Mutating a nanobody against a DUF3145 family protein

The target is a DUF3145 family protein from Actinomycetospora: MSAVPVSIVFHRFGAHAQPVLSDELREQGFRRRFGETDTALRIGEVYGHHQDLVIADQLANRLRDLDPTAVFEIVVAPTGEYDGDRIVIDPDLGEYDSGADHAGRALLLADDVITNLEFAAAQITAGRDPAAVLAELDRAVGGPWQRRLAELRDPHRRATTPAHAHP

The binder starts as this nanobody, numbered sequentially along its chain: EVQLVESGGGLVQPGGSLRLSCAASDYTVSTNVMGWYRQAPGKGREFVAAINPDDLTLYADSVKGRFTISRDNSKNTVYLQMNSLRAEDTAVYYCAAQRGSSVRFGYWGQGTQVTVSS

This is the structural model for those sequences.
């Protein structure tokens, strides 16, 4: 089996885009991981399929094109041959890439974080504004994306927002 | 599709020099962190050097003073100049590129073999 386990979770999409996003997932073979398979695409639900890694990247680009306002994440589960990957797509923040564990949680290697801390220190020593450097480091460890996902997952917001979020 | 293509590896005697190149396509080298890693047989992948958009550079202690990372934005290419090569520098060298804003290098080349033999 040459494909790897891939999952997608939407945290926001435009009301007009729900049918086309739902159709695209079905056409690519993604199914709701749990629960009824004939329900409309819902925010927060996991949709899974075994995919070629190249196809997963193409799917991310396709979904972004279908709904430029969508916020979603794609997780490639770890396998014996490959480490897992997690990509978060946000129209304002951009793409954030990290490793992933089997539960889909973001993983960062300590060596990668240390390299960025050393760059931050060097930049400040070279005269960069420390606040700007710290903001860049915050982005590098995924801070803005984590805060955006936490905001979108807020139970009060989800309870009062339709599954087809307004444009 | 993002592609990183390394070249310049080969066989060299101790004390010699090599320059590795990494040409990027569908990717802008000038606005991203780029790096070089290496992997010797039977060992884990090891950080070698990195360069950021402001041309600040970082090096592993084992290569400081001998290796220089640089880039040519007009050619969308990153280089690793390796001088005073030692047997322990023998490895496959990988070009790595930032994906998105993450600390993680998300794009990797296929690697180029560097062999330093006495």
């Amino acid at each position: 089996m040459s494909a790897v386990p891939v999952s997608i979770v939407f945290h926001r999409f435009g009301a007009h885009a729900q049918p086309v996003l739902s159709d695209e997932l079905r056409e690519q073979g993604f199914r709701r991981r749990f629960g009824e398979t004939d329900t409309a695409l819902r925010i927060g639900e996991v949709y899974g399929h075994h995919q070629d890694l190249v196809i997963a990247d193409q799917l991310a680009n396709r979904l972004r094109d279908l709904d430029p306002t969508a916020v979603f994440e794609i997780v490639v589960a770890p396998t014996g041959e490959y480490d897992g990957d997690r990509i978060v797509i946000d129209p304002d923040l951009g793409e954030y890439d990290s490793g992933a564990d089997h539960a889909g949680r973001a993983l960062l290697l300590a060596d990668d974080v240390i390299t960025n801390l050393e760059f931050a220190a060097a930049q400040i020593t070279a005269g960069r504004d420390p606040a700007a450097v710290l903001a860049e480091l915050d982005r590098a460890v995924g801070g803005p994306w984590q805060r955006r996902l936490a905001e979108l997952r807020d139970p009060h917001r989800r309870a009062t927002t339709p599954a087809h979020a307004h444009p | 599709e993002v592609q990183l293509v390394e070249s310049g590896g080969g066989l060299v005697q101790p004390g010699g020099s090599l320059r590795l190149s990494c040409a990027a396509s569908d990717y802008t080298v000038s606005t991203n962190v780029m790096g070089w890693y290496r992997q010797a047989p039977g060992k884990g992948r090891e950080f070698v050097a990195a360069i950021n958009p402001d041309d600040l550079t970082l090096y592993a202690d084992s290569v400081k003073g001998r290796f220089t990372i640089s880039r040519d934005n007009s050619k969308n290419t990153v280089y690793l100049q390796m001088n005073s090569l030692r047997a322990e520098d023998t490895a496959v060298y990988y070009c790595a590129a930032q994906r998105g804003s993450s600390v993680r290098f998300g794009y990797w080349g296929q690697g180029t073999q560097v062999t330093v033999s006495s």

All structures and outcomes here are computed predictions, untested by experiment.

The first round tries Asn52→Lys in the binder's CDR2, where asparagine rests against target Phe119. Predicted binding is weaker than for the starting design, which remains the current lead. The variant has no reliable modelled position on the target; a long, charged side chain may suit this spot beside an aromatic ring poorly.

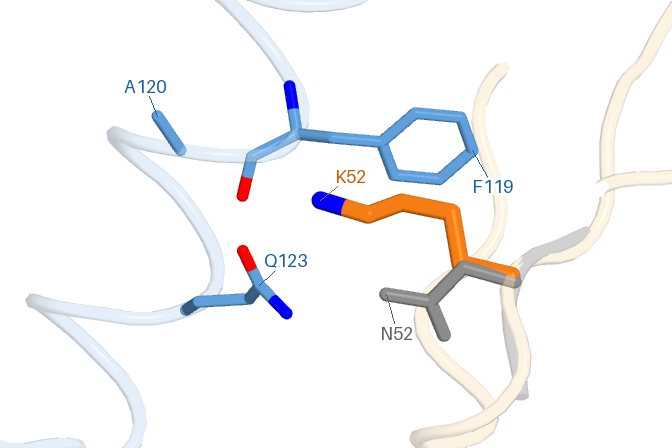
Asn52→Lys laid onto the earlier pose, with the old side chain gray, the new one orange, and target Phe119, Ala120 and Gln123 blue. Throughout, dashed lines are the polar contacts of just the one model drawn; a bond that most other predictions lack is treated as absent in the text.

Ser101→Arg changes a CDR3 serine that hydrogen-bonds to target Arg139 and touches Trp145. Predicted binding weakens, and no clear binding mode emerges. The new arginine may be repelled by the target's own.

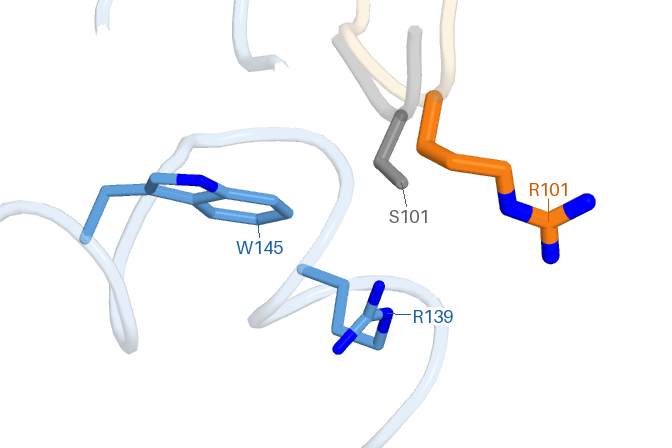
Ser101→Arg beside target Arg139 and Trp145.

In CDR2, Asp54→Thr replaces the salt-bridge partner of target Arg128. The result is weaker predicted binding. The variant's contacts are uncertain, but neutral threonine cannot keep the charge pair, which is the likely cost.

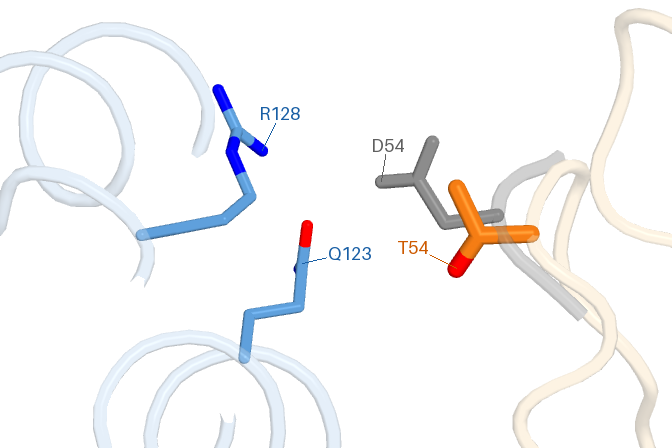
Asp54→Thr with target Gln123 and Arg128.

Leu56→Ile alters a CDR2 residue lying against target Phe119, Ala122 and Gln123. Predicted binding is stronger, and this variant becomes the current lead. Isoleucine touches the same three helix residues. Elsewhere, binder Val33 gains contact with target Phe119, while binder Ser102 and Val103 lose their packing against target Asp97 and Val141, respectively. A side chain branched closer to the backbone may fit the helix better, though the contacts do not clearly explain the gain.

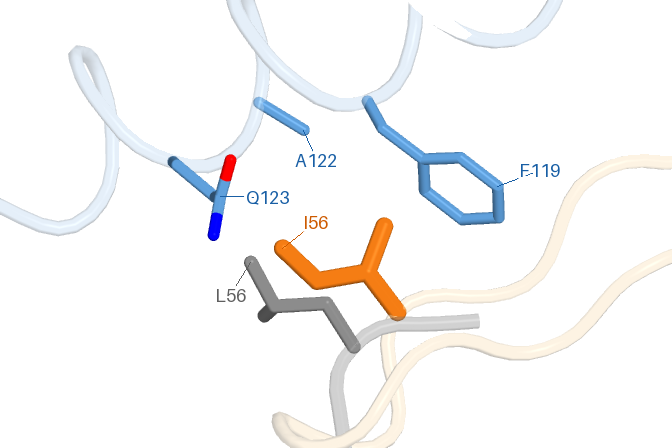
Leu56→Ile against target Phe119, Ala122 and Gln123.

Next comes Asn52→Phe + Arg104→Leu. The asparagine touches target Phe119, while the CDR3 arginine forms salt bridges with target Asp85 and Asp97 and hydrogen-bonds to the backbone of Ser98. Predicted binding is much weaker than for the current lead, with no dependable placement. Leucine can make none of those polar bonds, but the bulkier residue at position 52 may share the blame.

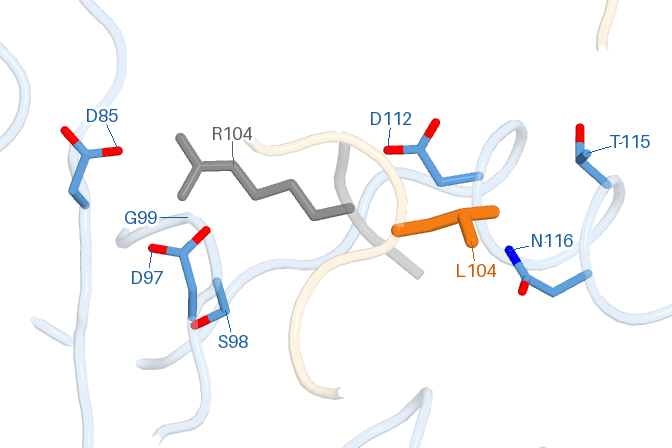
Arg104→Leu laid onto the earlier pose, near target Asp85, Asp97 and Ser98.

Leu58→Trp enlarges a CDR2 side chain that sits against target Glu118 and Phe119. This makes predicted binding far weaker and leaves the arrangement of the complex uncertain. The indole ring is probably too large for the space beside the helix.

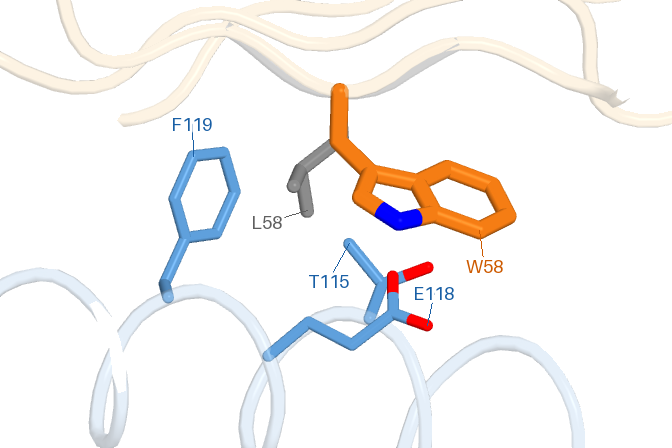
Leu58→Trp overlaid on the earlier pose, with target Thr115, Glu118 and Phe119.

Phe105→Gln changes a CDR3 residue that has no consistent contact with the target. Predicted binding is much weaker, and the variant cannot be placed reliably. Direct contacts do not explain this; the aromatic ring may support the shape of the loop.

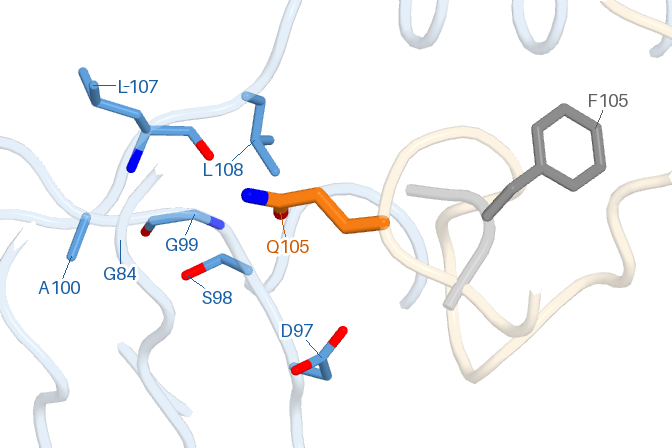
Phe105→Gln laid onto the earlier pose, near target Asp97, Gly99 and Leu108.

Ser101→Arg + Val103→Leu changes two CDR3 positions. The serine hydrogen-bonds to target Arg139. The valine nestles among target Leu108, Asp112, Asn116 and Ala140, and shares a backbone hydrogen bond with Ala140. The pair gives far weaker predicted binding and no trustworthy pose. Leucine may overfill the valine's site, but Arg101 was already unfavorable alone, so their shares are unclear.

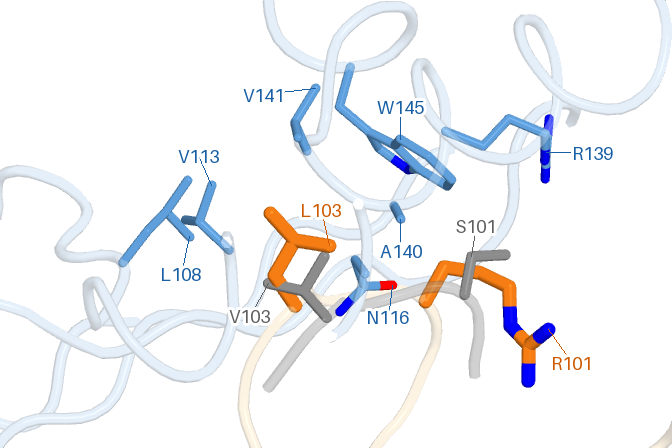
Ser101→Arg + Val103→Leu among target Leu108, Asn116, Arg139, Ala140 and Trp145.

Val103→His changes only that valine, in its niche between target Leu108 and Ala140. Predicted binding is again much weaker. The new contacts are unresolved, but a larger, polar ring plausibly fits badly where a compact hydrocarbon sat.

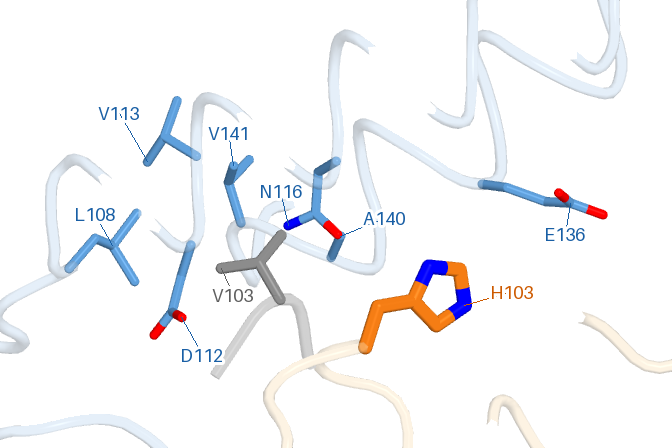
Val103→His with target Leu108, Asp112, Asn116 and Ala140.

Arg104→His + Phe105→His replaces the arginine paired with target Asp85 and Asp97, along with its neighbor, which lacks a steady partner. Much weaker predicted binding follows, without a credible pose. Histidine is shorter than arginine and mostly uncharged at neutral pH, so the salt bridges are probably lost; removing the phenylalanine may add to the damage.

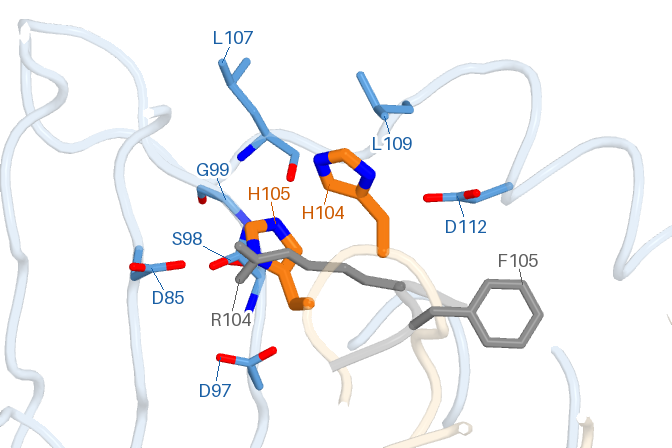
Arg104→His + Phe105→His overlaid on the earlier pose, near target Asp85, Asp97 and Asp112.

Ile56→Thr revisits the CDR2 contact with target Phe119, Ala122 and Gln123. Predicted binding becomes far weaker, and the binder's placement is uncertain. Threonine branches like isoleucine but is smaller and polar, which suggests that branching is not enough without the hydrophobic surface.

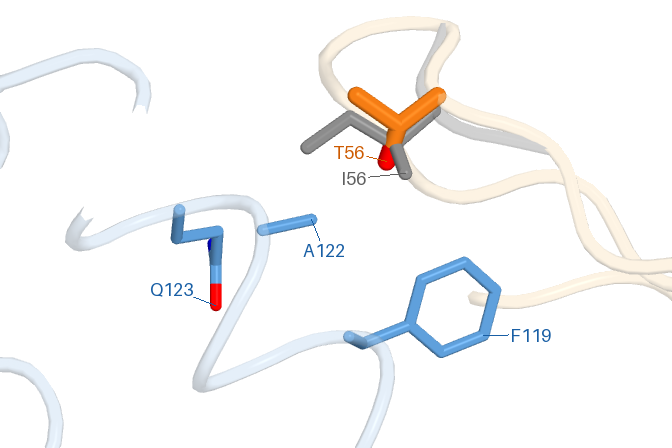
Ile56→Thr laid onto the earlier pose, against target Phe119, Ala122 and Gln123.

Also in CDR2, Ala50→Glu replaces a methyl group touching target Phe119. The variant has much weaker predicted binding and no well-defined complex. Glutamate probably forces both bulk and charge into a close, nonpolar contact.

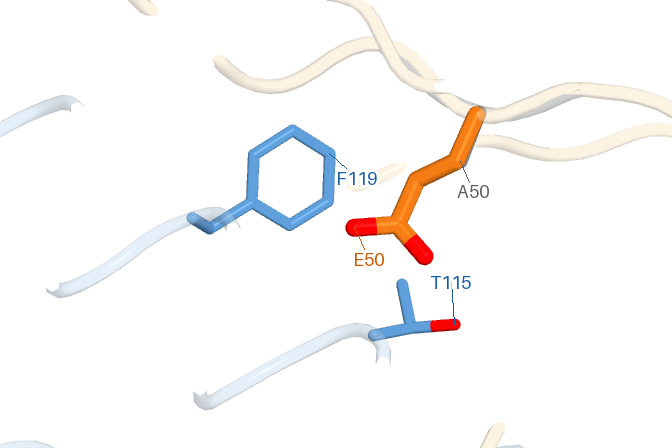
Ala50→Glu overlaid on the earlier pose, beside target Thr115 and Phe119.

Arg104→Thr changes, by itself, the arginine that bonds to target Asp85, Asp97 and Ser98. Predicted binding is weaker, so the current lead still carries only Leu56→Ile. Threonine merely grazes target Asp112. Binder Arg99 picks up a salt bridge to target Asp97, apparently too little to replace the lost network.

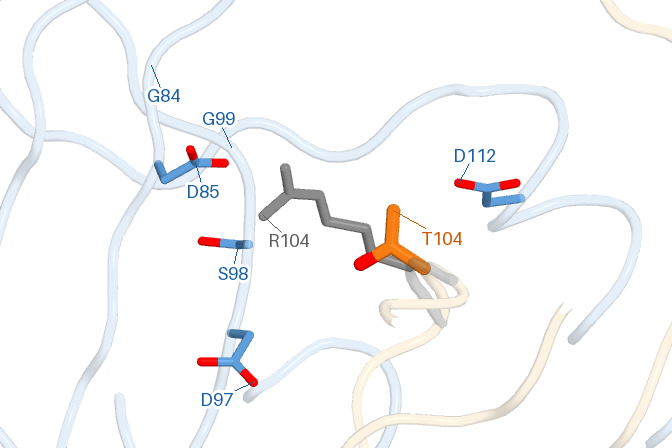
Arg104→Thr with target Asp85, Asp97, Ser98 and Asp112.

Leu58→Val + Arg99→Lys spans two loops. The leucine touches target Glu118 and Phe119; the CDR3 arginine forms salt bridges with target Asp57 and Glu95 and rests on Asp97. Predicted binding is stronger, and both mutations join the current lead. Val58 keeps the leucine's partners and adds target Thr115, Lys99 keeps the arginine's contacts, and binder Arg104 now touches target Gly99. A snugger fit on the helix with the charge pairs preserved is a plausible reason, but neither mutation can be credited alone.

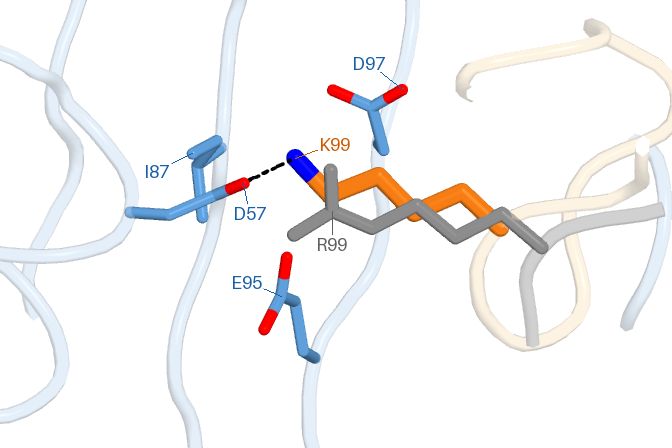
Arg99→Lys with target Asp57, Ile87, Glu95 and Asp97.

Ser101→Thr adds a methyl group to a serine that, in the current lead, lies against target Arg139. Predicted binding strengthens, and the mutation is kept. Threonine only brushes target Arg139, Ala140 and Trp145, so contacts offer little explanation. Its branched side chain may steady CDR3.

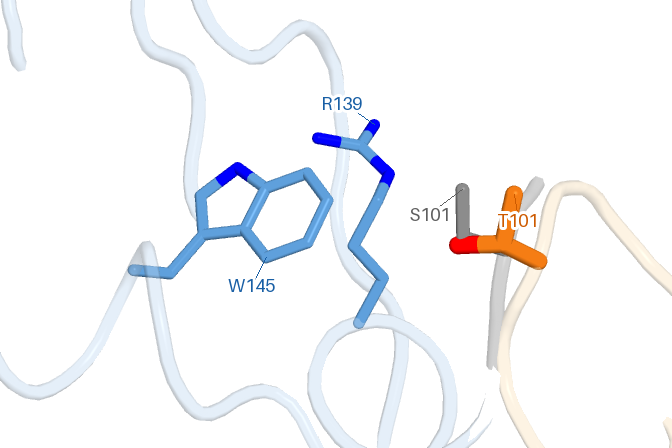
Ser101→Thr beside target Arg139 and Trp145.

The next round tries Val103→Thr + Arg104→Glu. The valine still sits between target Leu108 and Ala140, while the arginine now pairs with target Asp85 and hydrogen-bonds to the backbones of Gly84 and Ser98. Predicted binding is far weaker, with no reliable geometry. Glutamate is likely repelled by the acidic patch, and threonine may bury a hydroxyl, but the effects cannot be separated.

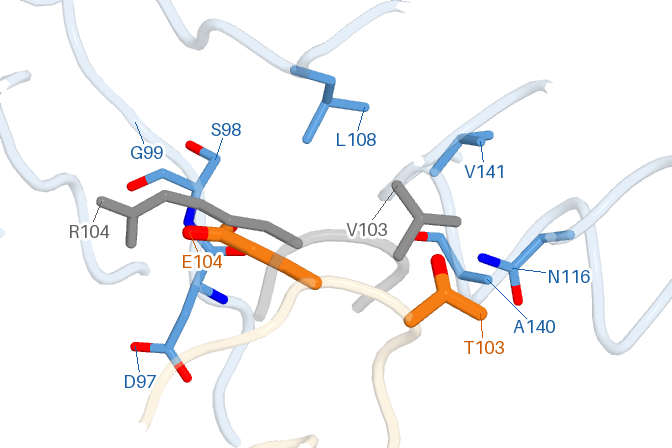
Val103→Thr + Arg104→Glu laid onto the earlier pose, near target Asp97, Ser98, Leu108 and Ala140.

Val58→Pro alters the residue touching target Thr115, Glu118 and Phe119. Predicted binding turns out much weaker, and the new contacts cannot be assigned. Proline restricts the backbone and lacks an amide hydrogen, so it may distort this end of CDR2.

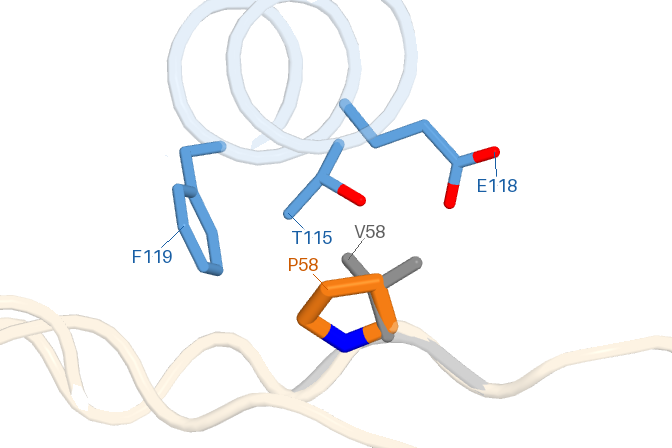
Val58→Pro overlaid on the earlier pose, with target Thr115, Glu118 and Phe119.

Val103→Ser puts a smaller residue where valine meets target Leu108, Asp112, Asn116 and Ala140. The outcome is far weaker predicted binding, without a convincing pose. Small, polar serine probably leaves the niche underfilled.

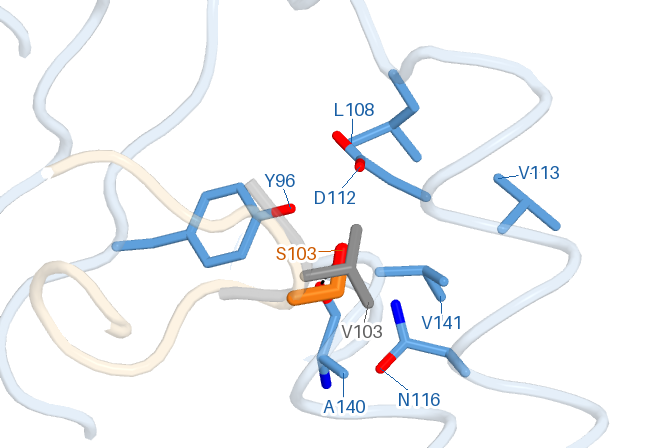
Val103→Ser among target Leu108, Asp112, Asn116 and Ala140.

The best design overall carries Leu56→Ile + Leu58→Val + Arg99→Lys + Ser101→Thr. Its predicted binding is much stronger than that of the starting design, and its interface is modelled with moderate confidence.

Its sequence is: EVQLVESGGGLVQPGGSLRLSCAASDYTVSTNVMGWYRQAPGKGREFVAAINPDDITVYADSVKGRFTISRDNSKNTVYLQMNSLRAEDTAVYYCAAQKGTSVRFGYWGQGTQVTVSS

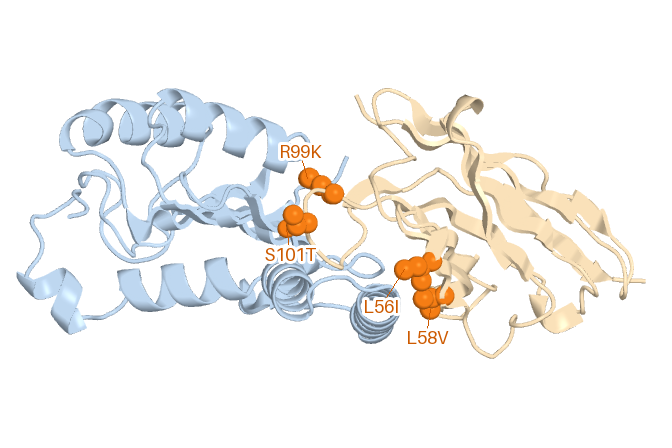
The final complex, with the target pale blue, the binder pale orange, and side chains that differ from the start as orange spheres.

Against this target, the predictions favor a close, largely nonpolar fit around the helix bearing Phe119. The binder supplies it through Ile56 and Val58, supported by Val33 and a neutral Asn52. Charge at position 50 or 52, threonine at 56, and tryptophan or proline at 58 are disfavored. Nearby, binder Asp54 is preferred to threonine, although in the final model it hydrogen-bonds to target Gln123 instead of pairing with Arg128.

In CDR3, the predictions favor long, positive side chains facing the target's acidic residues: Lys99 for target Asp57, Glu95 and Asp97, and Arg104 for target Asp85 and the nearby backbone. Binder position 103 does best with compact, hydrophobic valine, and position 101 with threonine rather than serine or arginine. Binder Phe105, which touches target Asp112 in the final model, is also worth keeping. Every predicted gain comes from conservative mutations that adjust a side chain's shape while preserving its chemistry.